# A Nanobody Against the Sheet Face of bS6

The target is bS6 from a Lactobacillus species, a protein of the small ribosomal subunit. The site is mostly β-strand, and it poses a mixed chemical problem. W44, Y61, I63, M91, V93 and L95 offer greasy surface, but charged residues run among them: K4 and E6 in the strands, R47, R48 and R89 nearby, and D96 and K97 in a loop at one end. A50 and Y51 sit in another loop. A binder has to cover the greasy part without leaving the charged and polar groups poorly matched.

Target sequence: MTTKYEVTYIIKPDIDDEAKKAVVDKYDKLIADNGATMVESKDWGKRRFAYEINKYREGTYHIMTFTAEDANAVDEFGRLSRIDNQVLRSMTVKLDK

The binder is a nanobody, a single antibody domain that makes most of its contacts through three loops, CDR1 to CDR3. Its residues are numbered sequentially along the chain shown, not by an antibody scheme.

Starting binder sequence: QVQLQESGGGLVQAGGSLRLSCAASGTSIDILYGGWYRQAPGKERELVAGITLGGNTIYADSVKGRFTISRDNAKNTVYLQMNSLKPEDTAVYYCAVYVFSASDPDGFYQYWGQGTQVTVSS

A model of the two together, with the target as the first chain:
Amino acid sequence: MTTKYEVTYIIKPDIDDEAKKAVVDKYDKLIADNGATMVESKDWGKRRFAYEINKYREGTYHIMTFTAEDANAVDEFGRLSRIDNQVLRSMTVKLDK
Amino acid sequence: QVQLQESGGGLVQAGGSLRLSCAASGTSIDILYGGWYRQAPGKERELVAGITLGGNTIYADSVKGRFTISRDNAKNTVYLQMNSLKPEDTAVYYCAVYVFSASDPDGFYQYWGQGTQVTVSS
């Protein structure tokens, strides 16, 4: 069964554009390497938080939409993003009900 | 801290339309996921429709083609347009939203509205 996913993650705001691109490229590649097909990978820009998150008041939102036949890409993204000190938060939504 | 203002419920004849609104007040945070749920007497609360930050939508089978969820990020508002209403759509409708937790990197804050009654007469 092909399942559509949306992943939102927040990149800390105090890195330069080259470092930010490297983070995005890393996770775009990770999704593809783990058997998923990217539909869209979009920079949503730097946005303010209502609360402090890890002492930051803002961060850069990035949204990936992809399809996959299994949970491998989602699981591997979850594992790596949680130990990545450049990723403040992430959320995955499974879009099949 | 985040407060939800639900509006748009009421009494309507079968075949009619209603538009529900759920406005999140006093915050600049983006709603990661907004949803409408409903609960009829004696039944469990069920998802009606959901919308993600990226604009992807989910619908219960019973409302596909009749209901449309949308969002206005500038107003932090989630809408549910309900067309071709049927008596079985009668329920209390609840708005729910999810935002990132300030303290738990794996957690989310979830906020619920108090509910708005929708009654569809035959």

Structures and effects alike were worked out by computation from the modelled interfaces, not measured in an experiment; whether any of these designs binds is unknown. Each step changes the parent sequence, meaning the best design so far.

## Step 1: D30P + I58E + F108Y

In the starting design, D30 in CDR1 forms a salt bridge with target R47. I58 in CDR2 lies against L95 and K97, and F108 in CDR3 against M91. The step replaces all three.

Together, the substitutions are computed to be favorable, and the triple variant becomes the parent sequence. P30 now meets W44 and Y61, E58 keeps L95 but sits near the like-charged D96, and Y108 stays on M91. Trading a charge for a nonpolar ring beside two aromatic residues may help at position 30, but the trio does not show which change matters.

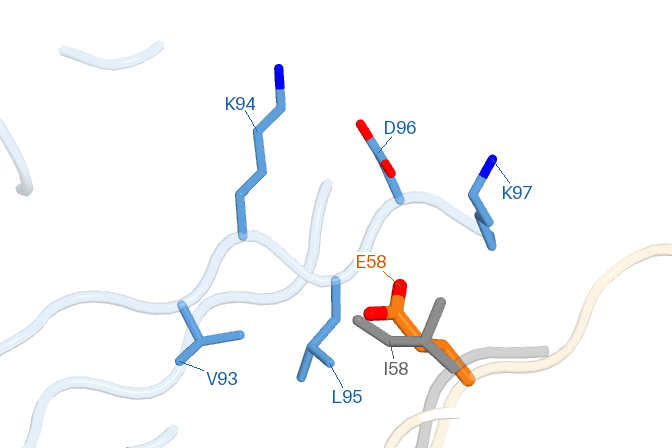
I58E near target residues V93, K94, L95, D96 and K97, with the old side chain in gray, the new one in orange and the target's residues in blue. In every panel, a dashed line is a polar contact in that particular model; only those that persist from model to model count as bonds in the text.

## Step 2: Y33H + G54F + D104N

Y33 in CDR1 rests on V93. G54 in CDR2 gives a backbone hydrogen bond to E6, and D104 in CDR3 only grazes R89. Here they become histidine, phenylalanine and asparagine.

The combination is computed to be strongly unfavorable, so the parent sequence stands. The model finds no reliable placement for the variant, which leaves no new contacts to interpret. A large ring in place of glycine at 54 could crowd the loop, but that is only one candidate among three changes.

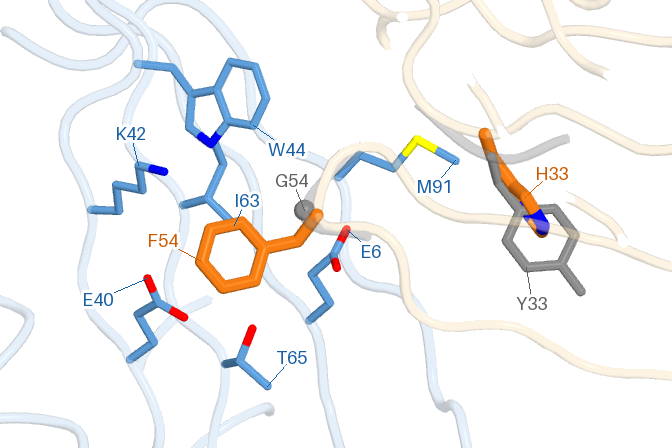
Y33H and G54F near target residues E6, W44, I63, T65 and M91.

## Step 3: Y33F

This substitution tests Y33 alone. Phenylalanine keeps the aromatic ring that lies on V93 and removes only the hydroxyl.

It is computed to be unfavorable, and the parent sequence is kept. F33 makes only light contact with M91 and V93. Nearby, T52 and E58 lose their contact with L95, while N56 gains a hydrogen bond to K4 and N73 reaches W44. The hydroxyl seems to matter, yet the listed contacts do not show what it does.

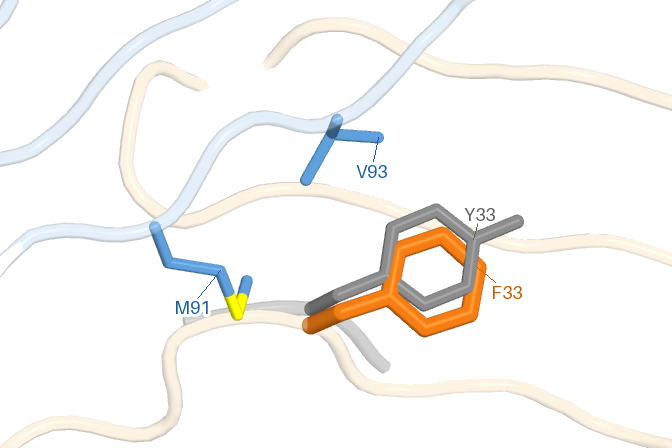
Y33F near target residues M91 and V93.

## Step 4: N56S

N56, in CDR2, hydrogen-bonds to E6 and T65 and also lies against L95. Serine is still polar, but shorter.

The parent sequence again stays, because N56S is computed to be unfavorable. S56 holds on to E6 but loses both T65 and L95, and the neighboring L53 loses its backbone hydrogen bond to E6. The likely reason is reach: serine is too short to serve all the partners asparagine does.

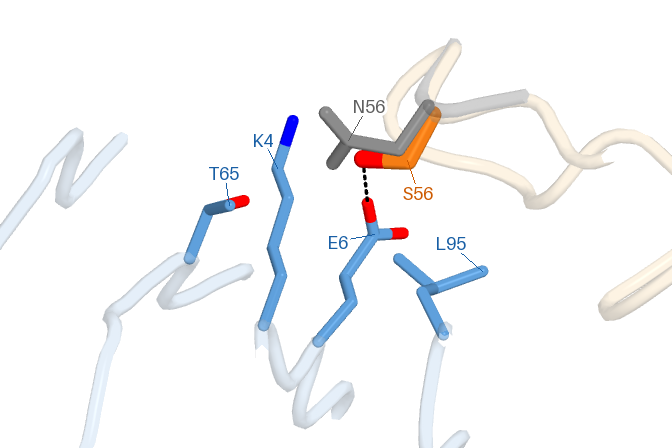
N56S near target residues K4, E6, T65 and L95.

## Step 5: E58Y

E58 touches L95 and sits close to D96, a pairing of like charges that looks uncomfortable. Tyrosine removes the charge and adds a large aromatic ring.

Even so, the substitution is computed to be strongly unfavorable, and it is not carried forward. Y58 moves its contact to K97. P30 gains R47 and N73 gains W44, but Y33 loses V93, T52 loses L95, and L53 loses its backbone hydrogen bond to E6. The bulk of tyrosine may be disturbing these neighbors.

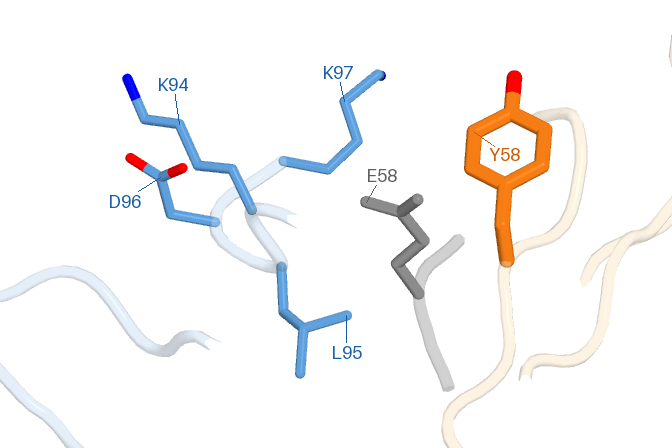
E58Y near target residues K94, L95, D96 and K97.

## Step 6: Y98K

Y98 sits in CDR3 and makes only slight contact with M91. Lysine replaces the aromatic ring with a long, flexible chain that ends in a positive charge.

Y98K is computed to be favorable and joins the parent sequence. K98 now lies properly against M91. A plausible reason is that the carbon-rich stretch of lysine suits methionine's greasy side chain better than the tyrosine did.

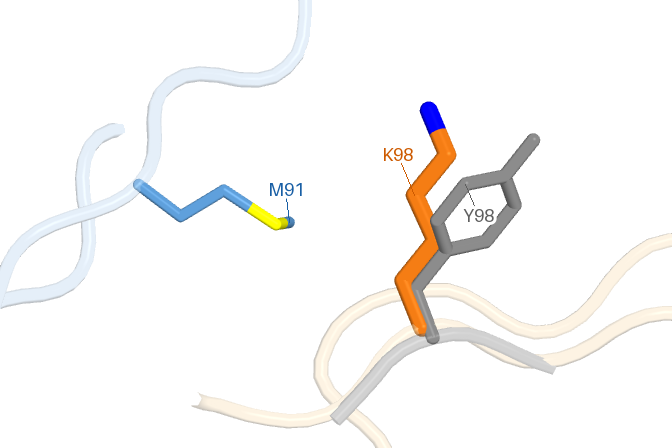
Y98K near target residue M91.

## Step 7: L53V + F100G + P105L

Two of these residues are well buried in contacts. L53 in CDR2 meets W44 and I63 and gives a backbone hydrogen bond to E6. F100 in CDR3 touches T8, I10, Y61, R89, S90 and M91. P105 merely brushes R89.

As a set, the substitutions are computed to be strongly unfavorable, and the parent sequence remains. The variant has no trustworthy modelled placement. Glycine has no side chain with which to replace the phenylalanine's many contacts, so F100G is a natural suspect, though this step cannot isolate it.

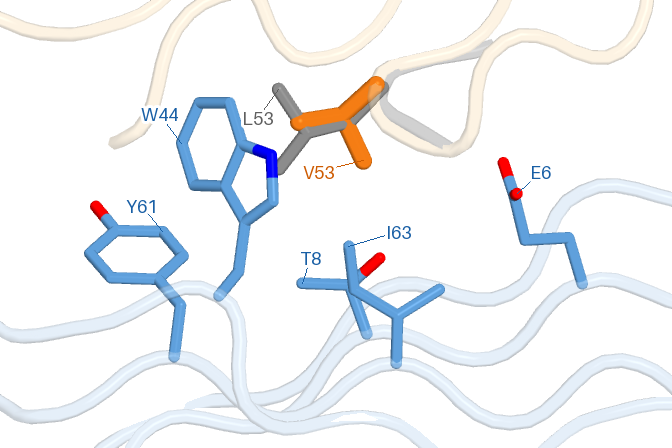
L53V near target residues E6, T8, W44, Y61 and I63.

## Step 8: Y33F + N56S

Two earlier substitutions return together, now in a parent sequence that carries K98. Y33 lies on V93; N56 hydrogen-bonds to E6 and T65 and touches L95.

The pair is computed to be strongly unfavorable, so neither is adopted. F33 stays on V93, and S56 keeps E6 and L95 but not T65. L53 loses its backbone hydrogen bond to E6, and E58 lets go of L95 and K97. Each substitution removes polar capacity, the tyrosine's hydroxyl or the asparagine's amide, which may be what the pair lacks.

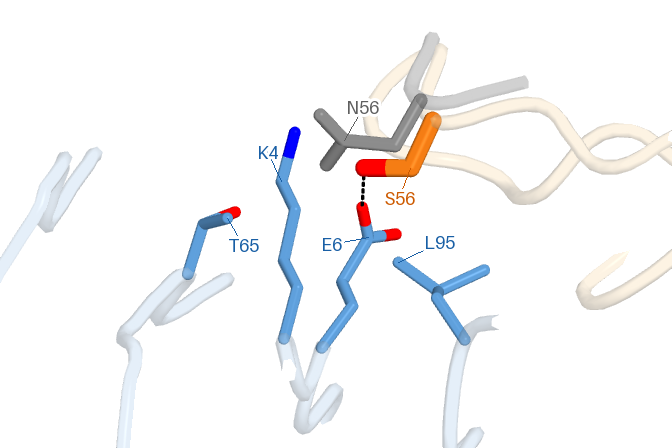
N56S near target residues K4, E6, T65 and L95.

## Step 9: Y33F + V99I

Y33F appears again, this time with a change in CDR3. V99 has no steady contact with the target, and isoleucine is slightly larger.

This pair, too, is computed to be strongly unfavorable, and the parent sequence does not change. F33 remains on V93, and I99 just reaches Y51. N56 gains a hydrogen bond to K4, but I29 loses A50 and E58 loses K97. The missing hydroxyl at 33 is a reasonable suspect; the share due to V99I is unknown.

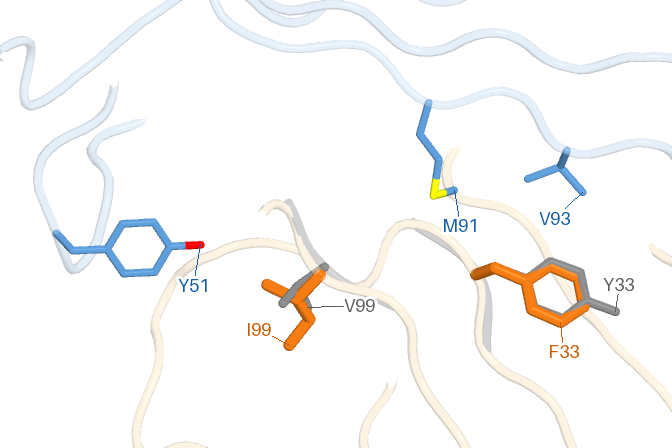
Y33F and V99I near target residues Y51, M91 and V93.

## Step 10: L53Y + S101Y + S103T

L53 contacts W44 and I63, and its backbone hydrogen-bonds to E6. The backbone of S101 in CDR3 does the same with R89, while S103 only skims R89. Two of the three replacements are much larger.

The outcome is computed to be strongly unfavorable, and the parent sequence holds. On paper Y53 gains, touching W44, Y61 and I63 and hydrogen-bonding to R47, and Y101 meets Y51. But both backbone hydrogen bonds disappear, T103 finds no steady partner, P30 loses W44 and E58 loses K97. The added bulk may push the loops out of position.

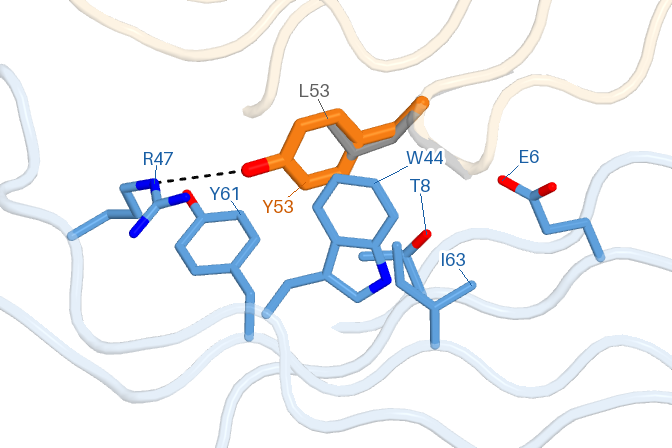
L53Y near target residues E6, T8, W44, R47, Y61 and I63.

## Step 11: L53V

Now L53 changes alone. Valine is also greasy, but one carbon shorter than the leucine that meets W44 and I63.

This small substitution is computed to be strongly unfavorable, and leucine stays in the parent sequence. V53 touches T8, W44 and I63, and N56 gains a hydrogen bond to K4. Against that, the backbone hydrogen bond to E6 is lost, L32 leaves T8, and E58 leaves L95 and K97. Valine's smaller size probably fits this spot less well, with effects that spread to its neighbors.

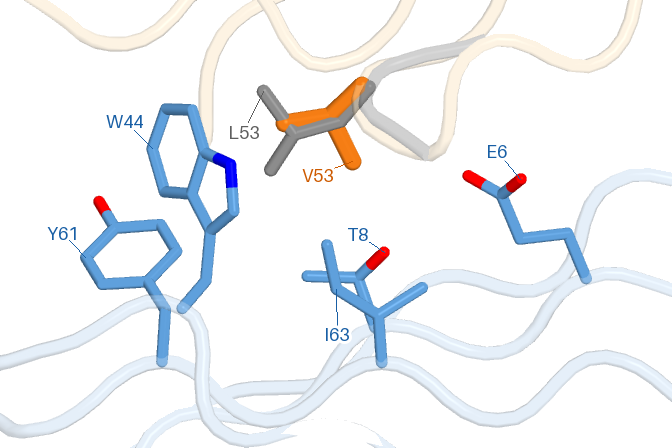
L53V near target residues E6, T8, W44, Y61 and I63.

## Step 12: I29D + Y109K

I29 in CDR1 lies against A50 and Y51 in the target's loop. Y109 in CDR3 has only faint contact with Y51. Both become charged, one negative and one positive.

The pair is computed to be favorable and is carried into the parent sequence. The side chain of D29 hydrogen-bonds to the backbone of A50 and still touches that residue. K109 has no steady contact, and D106 loses a salt bridge with R82. Aspartate can make a hydrogen bond that isoleucine cannot, which may explain the gain, though the two changes are not separated.

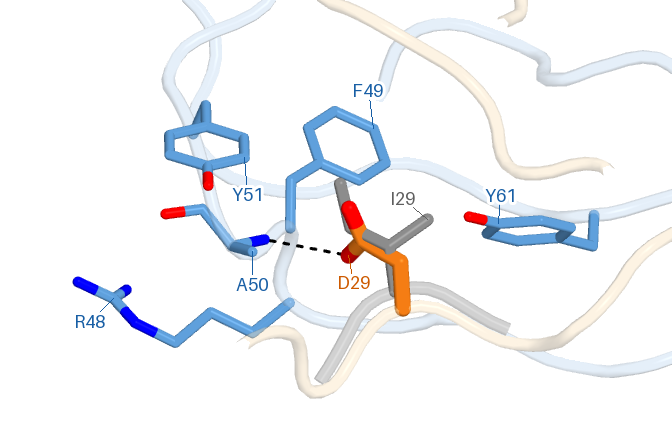
I29D near target residues R48, F49, A50, Y51 and Y61.

## Step 13: S28I + E58Q + K98A

S28 in CDR1 sits lightly near R47 and A50. E58 touches L95 and K97, and its side chain hydrogen-bonds to the backbone of D96 and K97 despite the like charge of D96. K98 lies on M91.

Overall, the trio is computed to be neither favorable nor unfavorable, and the parent sequence is retained. I28 gains contact with R48, F49 and A50, Q58 keeps only L95, and A98 remains on M91. Gains at 28 may be offsetting losses at 58.

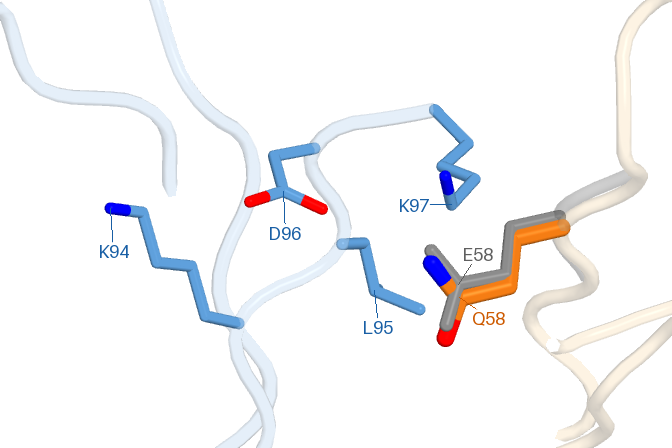
E58Q near target residues K94, L95, D96 and K97.

## Step 14: T52R + E58A + A102R

T52 in CDR2 hydrogen-bonds to E6 and touches E6, V93 and L95. E58 works at the D96 and K97 end, and the backbone of A102 in CDR3 hydrogen-bonds to R89. Arginine enters at 52 and 102, alanine at 58.

The result is computed to be strongly unfavorable, leaving the parent sequence in place. No dependable placement emerges, so any new contacts are unknown. An arginine at 102 would bring positive charge toward R89, one possible cost among several.

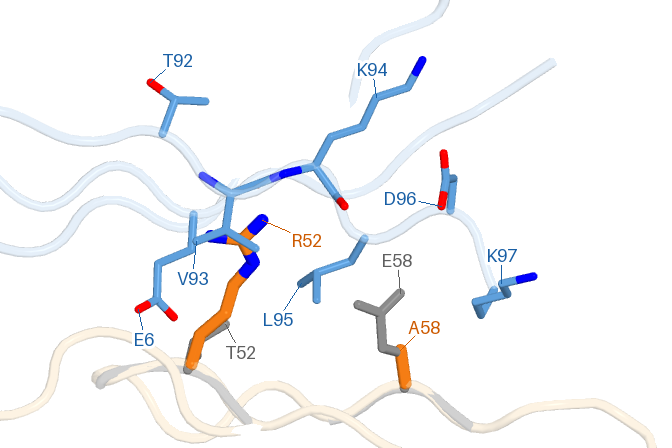
T52R and E58A, laid onto the earlier design's pose, near target residues E6, V93, L95, D96 and K97.

## Step 15: S28R

S28 makes only light contact with R47 and A50. Arginine is far longer and carries a positive charge.

S28R is computed to be essentially neutral, and the parent sequence keeps its serine. The new residue is busy all the same: its backbone hydrogen-bonds to R47, its side chain hydrogen-bonds to the backbone of F49, and it touches F49 and A50. It also comes close to R48, and repulsion between the two positive charges may cancel the benefit.

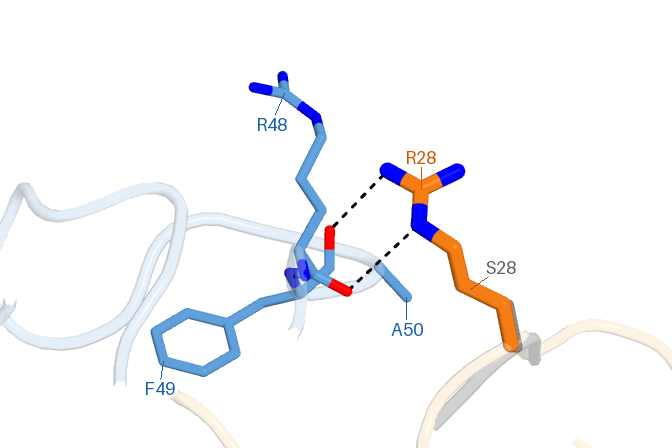
S28R near target residues R48, F49 and A50.

## Step 16: L32I + T52N + Y59D

L32 in CDR1 lies on T8 and M91. T52 combines its hydrogen bond to E6 with contact to V93 and L95, and Y59 in CDR2 barely reaches K97.

These three substitutions together are computed to be strongly unfavorable, and none is kept. Once more, the modelled placement is too uncertain to read. Asparagine lacks the methyl group that threonine can offer to V93 and L95, which may contribute, but the blame cannot be divided.

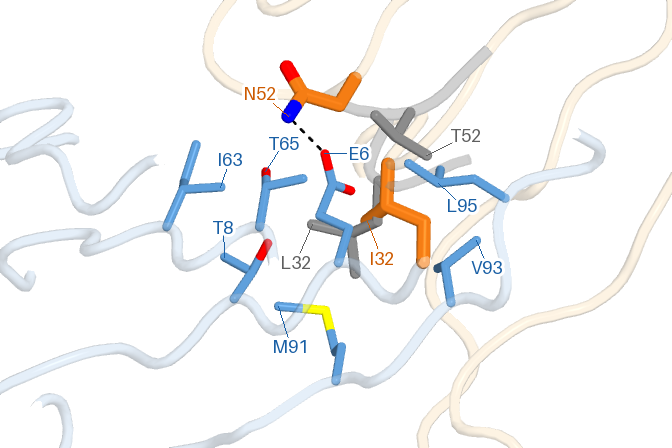
L32I and T52N near target residues E6, T8, M91, V93 and L95.

## Step 17: G55H

G55, in CDR2, comes only marginally near E6. Histidine adds a sizable polar ring.

No real change is computed, favorable or unfavorable, so glycine stays in the parent sequence. H55 has the same marginal contact with E6. The side chain probably finds little to interact with here.

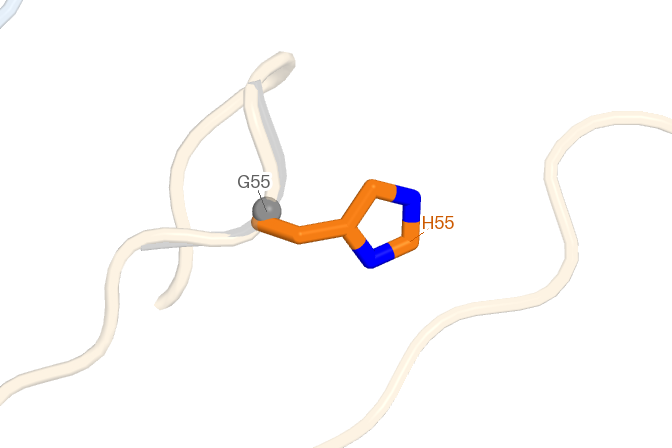
G55H, with no target residue close enough to be drawn.

## Step 18: F100W

F100 is the broad aromatic contact of CDR3, touching T8, I10, Y61, R89, S90 and M91. Tryptophan is larger and can also hydrogen-bond through its side chain.

The exchange is computed to be about neutral, and the parent sequence keeps phenylalanine. W100 retains all of those contacts except T8, and adds a side-chain hydrogen bond to Y61 and a backbone one to Y51. L53 also gains Y61. In return, S101 and A102 lose their backbone hydrogen bonds to R89, so gains and losses may balance.

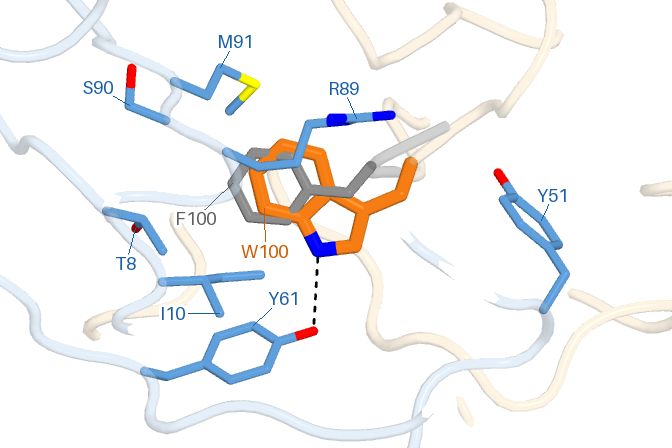
F100W near target residues T8, I10, Y51, Y61, R89, S90 and M91.

## The final design

The best design is the parent sequence set at step 12. It carries D30P, I58E, F108Y, Y98K, I29D and Y109K, and is computed to be strongly favorable relative to the starting design.

Final binder sequence: QVQLQESGGGLVQAGGSLRLSCAASGTSDPILYGGWYRQAPGKERELVAGITLGGNTEYADSVKGRFTISRDNAKNTVYLQMNSLKPEDTAVYYCAVKVFSASDPDGYKQYWGQGTQVTVSS

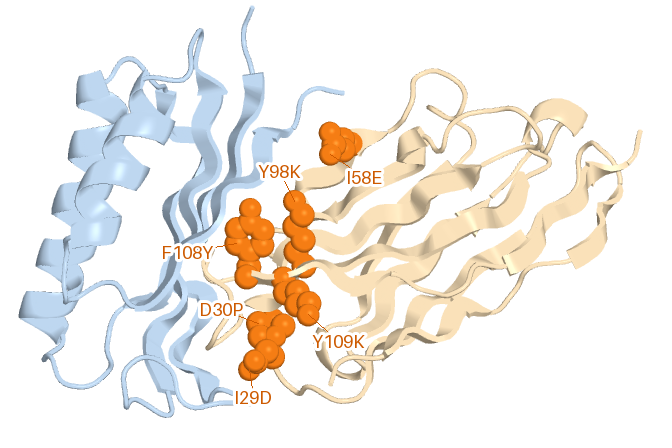
The whole final complex, with the target in pale blue, the binder in pale orange and the side chains that differ from the start as orange spheres.

## What this target wants from a binder

The predictions favor a CDR2 that matches E6 and the greasy strands together. Position 53 needs leucine: valine alone is costly, and tyrosine fares badly in a trio. Position 56 favors asparagine, which reaches T65 as well as E6, where serine does not. Threonine at 52 and glycine at 54 look well suited, but their replacements were tried only in groups. At 58, glutamate serves well and tyrosine should be avoided; glutamine appears tolerable, on the evidence of one mixed step.

In CDR1, tyrosine at 33 is preferred over phenylalanine, even though its hydroxyl has no visible partner. Proline at 30, near W44 and Y61, and aspartate at 29, near the backbone of A50, both arrived in favorable combinations, so their own shares are unproven.

In CDR3, position 100 wants a large aromatic side chain. Phenylalanine and tryptophan are predicted to do about equally well, while glycine appears only in a failed trio. Lysine at 98 is favored over tyrosine against M91. The backbones of S101 and A102 can hydrogen-bond to R89, so bulky replacements there carry risk, though none was tested alone.

Positions 28 and 55 seem tolerant and offer little gain. The broader caution is that a new contact is not automatically an improvement: the predictions favor substitutions that leave the neighboring contacts intact.